Designing a small binder for Copper resistance B

A protein surface that mixes greasy side chains with charged ones poses an awkward problem. A binder has to cover the nonpolar patches while offering a partner to any charge it shields from water. The site studied here, on Copper resistance B from Alphaproteobacteria, was such a mixture, spread over strands, loops and a helical segment.

The target sequence was: MFDPTFMAKKRAGELMAEHGGYTGYMVLFDRLEYRAVDGHDGYAWDGEAWYGGDYNRLWLKTEGEGAFGEAVESAEIQALYSRAIDPWFNLQAGVRYDIRPKPDRAHLVVGLQGLAPYWFEVDAAAFLSDEGHLTARLEAEYDQRITNRLILQPRVELDLAAQDVPELGIGAGLSSIEAGLRLRYEIEREFAPYVGVQYERRFGDTADFARAAGEDVGRWAFLFGIRSWF

The starting design, an 83-residue helical minibinder, was: MEEVRALIEVYRMKGGPEDAELLERAERLFEEIVEEAERNGGYISEEKLEELDRLFRELNRLNPHIRIPYQGPSIYLVEYFIQ

Predicted starting complex, target first:
Amino acid sequence: MFDPTFMAKKRAGELMAEHGGYTGYMVLFDRLEYRAVDGHDGYAWDGEAWYGGDYNRLWLKTEGEGAFGEAVESAEIQALYSRAIDPWFNLQAGVRYDIRPKPDRAHLVVGLQGLAPYWFEVDAAAFLSDEGHLTARLEAEYDQRITNRLILQPRVELDLAAQDVPELGIGAGLSSIEAGLRLRYEIEREFAPYVGVQYERRFGDTADFARAAGEDVGRWAFLFGIRSWF
Amino acid sequence: MEEVRALIEVYRMKGGPEDAELLERAERLFEEIVEEAERNGGYISEEKLEELDRLFRELNRLNPHIRIPYQGPSIYLVEYFIQ
Repeated sequence: MFDPTFMAKKRAGELMAEHGGYTGYMVLFDRLEYRAVDGHDGYAWDGEAWYGGDYNRLWLKTEGEGAFGEAVESAEIQALYSRAIDPWFNLQAGVRYDIRPKPDRAHLVVGLQGLAPYWFEVDAAAFLSDEGHLTARLEAEYDQRITNRLILQPRVELDLAAQDVPELGIGAGLSSIEAGLRLRYEIEREFAPYVGVQYERRFGDTADFARAAGEDVGRWAFLFGIRSWF
Repeated sequence: MEEVRALIEVYRMKGGPEDAELLERAERLFEEIVEEAERNGGYISEEKLEELDRLFRELNRLNPHIRIPYQGPSIYLVEYFIQ
């Protein structure tokens, strides 16, 4: 009887031996972004890096945003152990630390990132805070190459919470959606300015908290930024 | 099998023109392997599997920003043609 599990393990072992314990790294500035919002221009960043082999990696992530002339609205760092669990996905676990908003929060993180069917890049993570609050974040994006140098990228992010966290303005259920469309031009494959548009909307109690604070429930932004990696 | 097609498309979309010749070679070899296996009752040349894996390793090395792990594509072909 021919055992496909044995053949797959044999081939995987040969690939590892051929590679000789490969170690690599990546640093990605996925978005370094200026946001034009009517009367309230702002900024955002999203960066990550990894170090390790083909299957097991240390993964660092950071993101944040704010408006010029105000305190940073949000800023976080994650440090994750990342393990390849199949051809397409990494299972990740570690910690997240929120530098902003105050008060500072630490979270345990479990997540799944990779390539979903039809070539969507996805990242799904659950967070358990040091106060016992459970939240989740889902991200999906797709690079549609229009020419050799021009890429159109739709992107969506969902933020969810299992309970209200009023001190942070977070409501139970679907807290917010962010949807954007970015057109980038690859001057080099690792350096690409972009322009775009994004809509963000808060829902449920998150929207109610925003209204009570005098904040917009939904907003459009025009985006200008760069994407770079090495 | 579909995993290899998906990998080719990922590199086509995210790799850019510097990878075009390497990707074309990998795609041709993949198609050649599939055609040969279908014609010959699932037989696949070990030499061609090794070459396919080398080409995809090079594509992976040139594109460290892609968030998928490297697992040689030959594994997916072996699994597909074994019954």

All structures, and every verdict on whether a change helped, hurt or left binding alone, came from computation rather than experiment. Each candidate was made from the best design so far and compared with it.

The first candidate, H65K, was predicted to bind more tightly. In the loop between the binder's third and fourth helices, His65 had rested on the target's Trp229. Lysine instead lay along Leu28 and formed salt bridges with Asp30 and Glu141. Reaching those acids with a long, positive side chain probably outweighed the repulsion from the target's nearby Arg227. The change was kept.

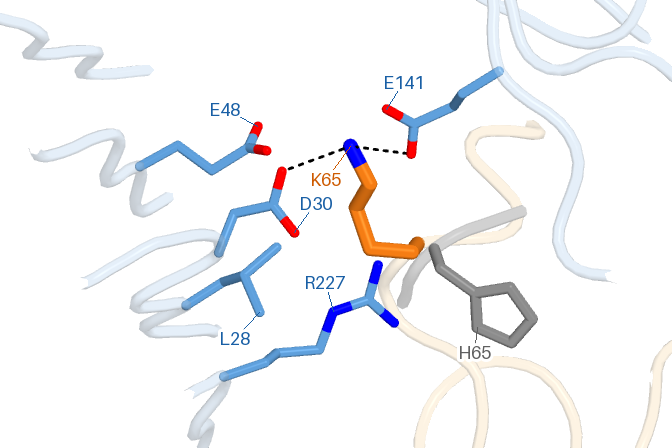
H65K near target Leu28, Asp30, Glu141 and Arg227, with the old binder laid onto the new pose, the old side chain gray, the new one orange and target residues blue. Dashes in these pictures mark polar contacts in a single prediction; some don't hold up in repeat predictions, and the text doesn't count them.

With R57K, in the third helix, the design was expected to be a weaker binder. Arginine had hydrogen-bonded to the target's His19, packed on Tyr22 and formed a salt bridge with Asp54. Lysine kept only the packing, which suggested that charge alone could not replace arginine's reach and broad hydrogen-bonding tip.

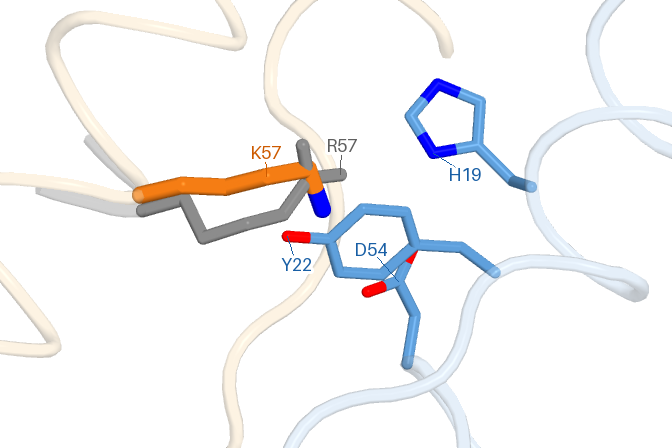
R57K with target His19, Tyr22 and Asp54.

L7I/K14Q, both in the first helix, left predicted binding about the same and was not adopted. Isoleucine touched the target's Trp88 as leucine had. Glutamine preserved Lys14's hydrogen bond to the backbone of target Trp119, but lost the salt bridge to Glu121 and the packing on Trp119 and Tyr142. Either both changes mattered little or their effects cancelled.

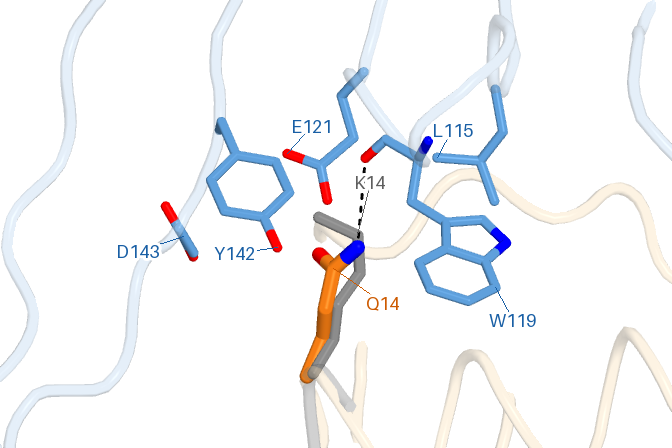
K14Q with target Trp119, Glu121 and Tyr142.

R57A was predicted to bind more weakly. Alanine made no lasting contact where arginine had engaged the target's His19, Tyr22 and Asp54. As with lysine, losing the polar contacts was a plausible cause, and Arg57 stayed.

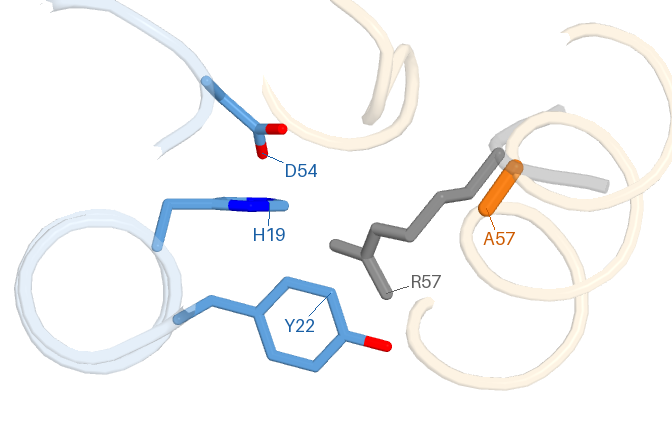
R57A with target His19, Tyr22 and Asp54.

P69A gave a candidate expected to be a far weaker binder. Pro69, in the same binder loop as Lys65, had nestled against the target's Ala84, Pro87, Trp88 and Phe89. The variant could not be placed reliably, so its contacts were unknown. Proline supplies a compact nonpolar ring and restrains the backbone, and alanine may have fallen short on both.

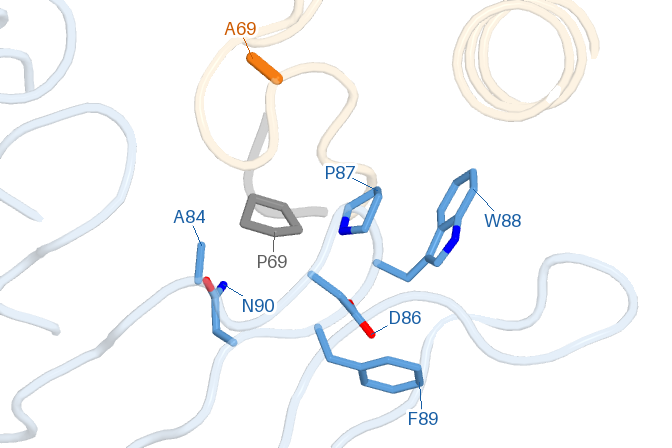
P69A laid onto the earlier design's pose, with target Ala84, Pro87, Trp88 and Phe89.

The candidate carrying L62F, at the end of the third helix, was predicted to bind more weakly. Phenylalanine kept leucine's backbone hydrogen bond to the target's Arg189 and added packing on Trp229. Elsewhere, binder Asp53 and Val78 lost their packing on target His19 and Leu15. The larger ring may have disturbed the fit, though the contacts gave no clear explanation.

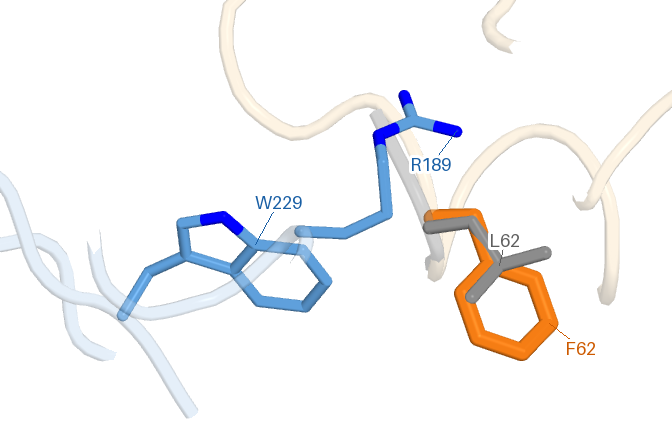
L62F with target Arg189 and Trp229.

E46P/G72Y was expected to be a stronger binder. Glu46, early in the third helix, had sat near the target's Glu18, and proline removed that repulsion without making a steady contact of its own. In the fourth helix, Gly72 had only grazed the target's His19 and Asp54, whereas tyrosine packed on Pro87, a pairing that suits aromatic rings. The binder also shifted, bringing its Leu7 onto Pro87 and costing its Arg57 the salt bridge to Asp54. Neither change could be credited alone, and both were carried forward.

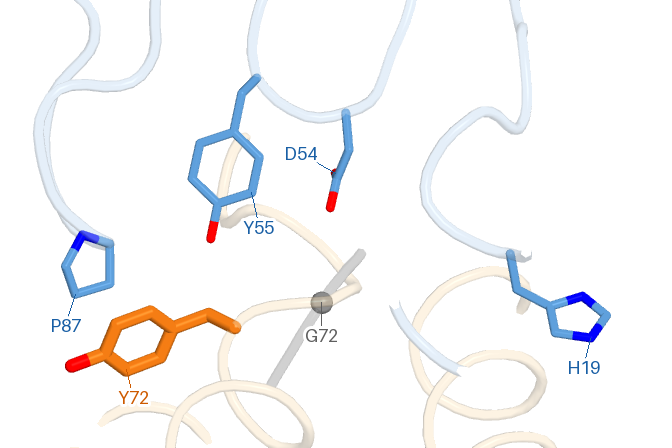
G72Y with target His19, Asp54 and Pro87.

Predicted binding was far weaker with E3M/L49H. Glu3, in the first helix, had leaned on the target's Trp88, while Leu49, in the third, had no steady contact with the target. No trustworthy pose emerged. A polar histidine might have upset the binder's own packing, but the two changes could not be separated.

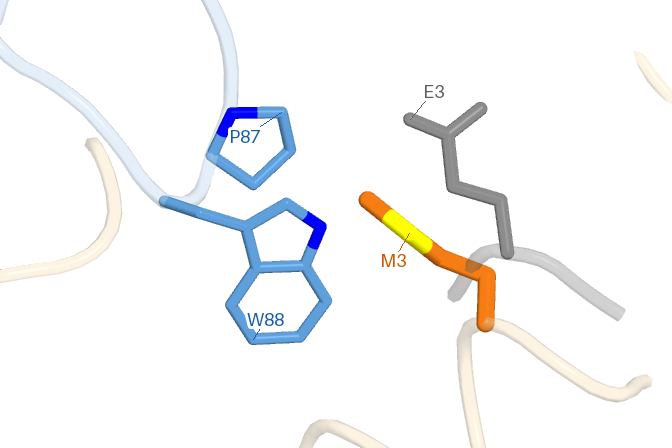
E3M with target Pro87 and Trp88.

P69F was predicted to bind more weakly. Proline had by then been packing on the target's Tyr55, Ala84 and Pro87, but phenylalanine only brushed the target's Asp54 and Arg57. The binder moved, and its neighboring Tyr70 lost hold of Asp54. A bigger nonpolar ring apparently could not take proline's place.

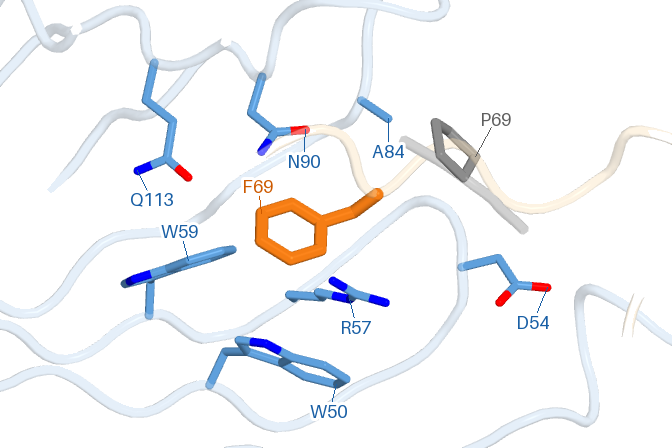
P69F with target Asp54, Arg57 and Ala84.

The pair D19E/G41W was expected to make a much weaker binder. Asp19, in the second helix, had formed a salt bridge with the target's Arg189, which the longer glutamate scarcely reached in the shifted pose. Position 41, in a binder loop, had no steady target contact with either residue. The lost bridge, a loop strained by replacing glycine, or both could have been responsible.

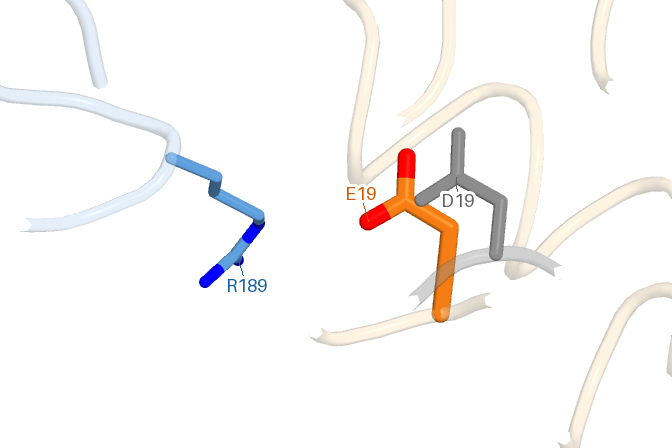
D19E with target Arg189.

Q71N, at the start of the fourth helix, was predicted to bind far more weakly. Gln71 had packed on the target's Asp54 and hydrogen-bonded to it through the backbone. The shorter asparagine instead touched His19 and hydrogen-bonded to Tyr55, while binder Pro69 came off target Pro87. The new contacts seemed a poor trade for the old arrangement.

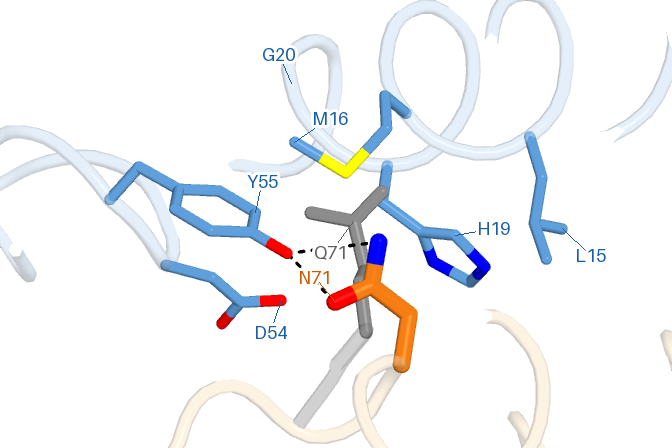
Q71N with target His19, Asp54 and Tyr55.

For R67I/Q71G, the expectation was a weaker binder. Arg67, in the loop before the fourth helix, had formed a salt bridge with the target's Glu48, hydrogen-bonded to Gln113 and packed on Trp59. Isoleucine could make no such polar contacts and lay against the target's Trp50 and Arg57 instead. Glycine at 71 retained the backbone bond to Asp54 but lost the packing. Either change might have caused the decline.

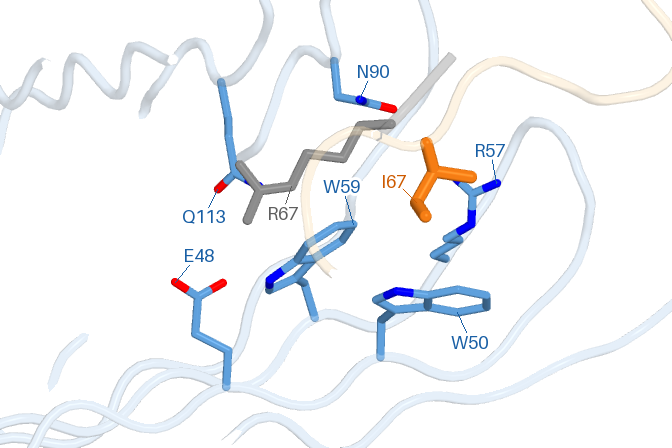
R67I with target Glu48, Trp50, Arg57, Trp59 and Gln113.

P69Y was predicted to bind more weakly. Tyrosine left proline's place against the target's Tyr55, Ala84 and Pro87 and settled on its Arg57, Trp59 and Asn90. The binder shifted, and its Arg67 lost contact with Trp59. With alanine and both aromatics falling short, proline's particular shape and stiffness seemed to be what mattered.

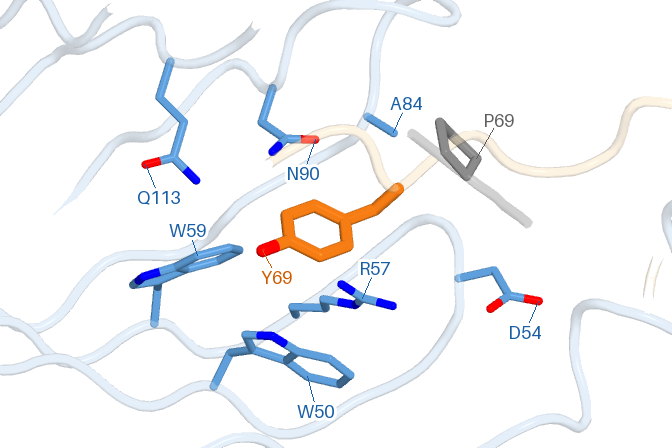
P69Y with target Arg57, Trp59, Ala84 and Asn90.

Y72W was expected to bind about as tightly as the best design so far. Tryptophan kept tyrosine's packing on the target's Pro87 and, in a shifted pose, also reached Arg11 and Tyr55. The position seemed to accept either aromatic, but the extra surface brought no clear benefit, and tyrosine remained.

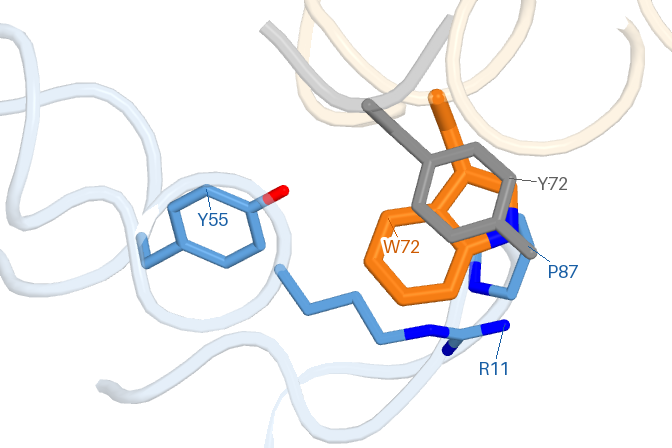
Y72W with target Arg11, Tyr55 and Pro87.

G15S, in the loop after the first helix, was predicted to bind much more weakly. Serine kept glycine's backbone hydrogen bond to the target's Arg145, yet the binder moved, and its Leu7, Pro64 and Arg67 lost packing on target Pro87, Met26 and Trp59, respectively. Glycine allows backbone angles that other residues resist, and this turn may have needed them.

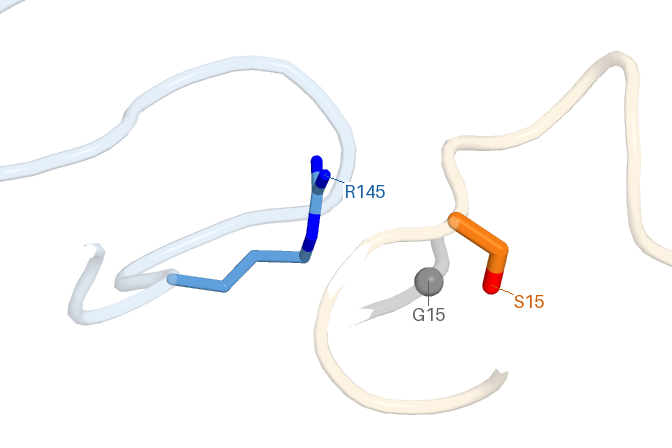
G15S with target Arg145.

I75V, in the fourth helix, yielded a candidate expected to be a weaker binder. Both side chains packed on the target's Met16, but binder Leu7, Leu62 and Arg67 lost packing elsewhere. Valine is a carbon smaller and may have filled the space less well, although the local contact did not explain the result.

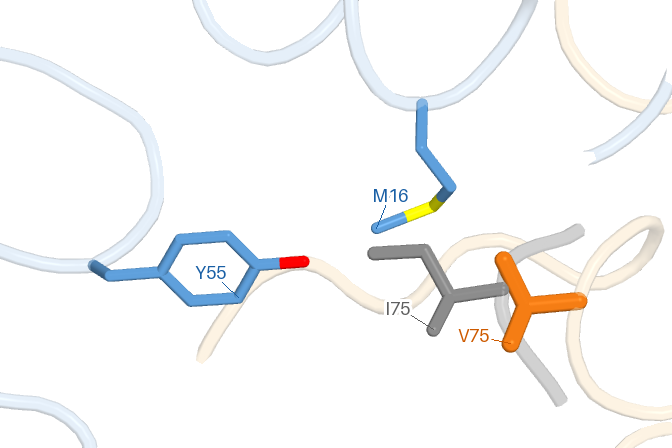
I75V with target Met16 and Tyr55.

L7I, this time alone, was predicted to bind more tightly and was kept. Like leucine, isoleucine packed on the target's Pro87 and Trp88. Binder Glu3 now also touched Pro87, and Leu62 and Asn63 gained hydrogen bonds to target Arg189. The different branching may have seated the first helix better. Because the design had changed since L7I/K14Q, this did not prove that glutamine had masked a gain there.

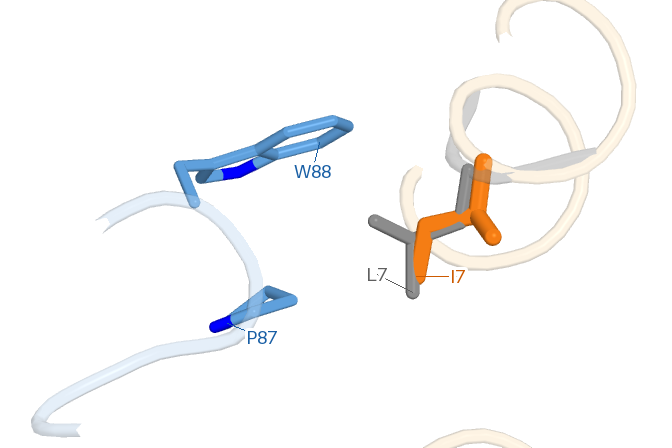
L7I with target Pro87 and Trp88.

The best design overall carried L7I/E46P/H65K/G72Y. It was predicted to bind far more tightly than the starting design, with a confidently modelled interface.

Its sequence was: MEEVRAIIEVYRMKGGPEDAELLERAERLFEEIVEEAERNGGYISPEKLEELDRLFRELNRLNPKIRIPYQYPSIYLVEYFIQ

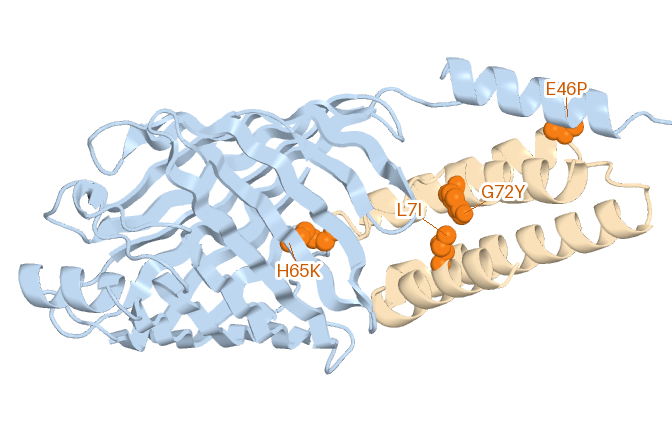
The final complex, with the target pale blue, the binder pale orange and side chains that differ from the start as orange spheres.

The predictions favored a binder that gathered nonpolar side chains around the target's Pro87 and Trp88, with isoleucine at binder position 7, proline at 69 and an aromatic at 72. Val10 and Ile68 extended that cover to the target's Leu115. For the charged part of the site, they favored lysine at 65, facing the target's Asp30 and Glu141, and arginine at 57, beside its Tyr22. They also supported keeping Arg67 opposite target Glu48, Asp19 opposite Arg189 and an uncharged proline at 46, though these positions were only changed in pairs.

The changes to avoid, by the same predictions, were replacing the binder's Pro69 or Gly15, shortening its Arg57, Gln71 or Ile75, and putting a bulky ring at 62. In these models, well-placed charges and a close fit served this target better than simply adding contacts.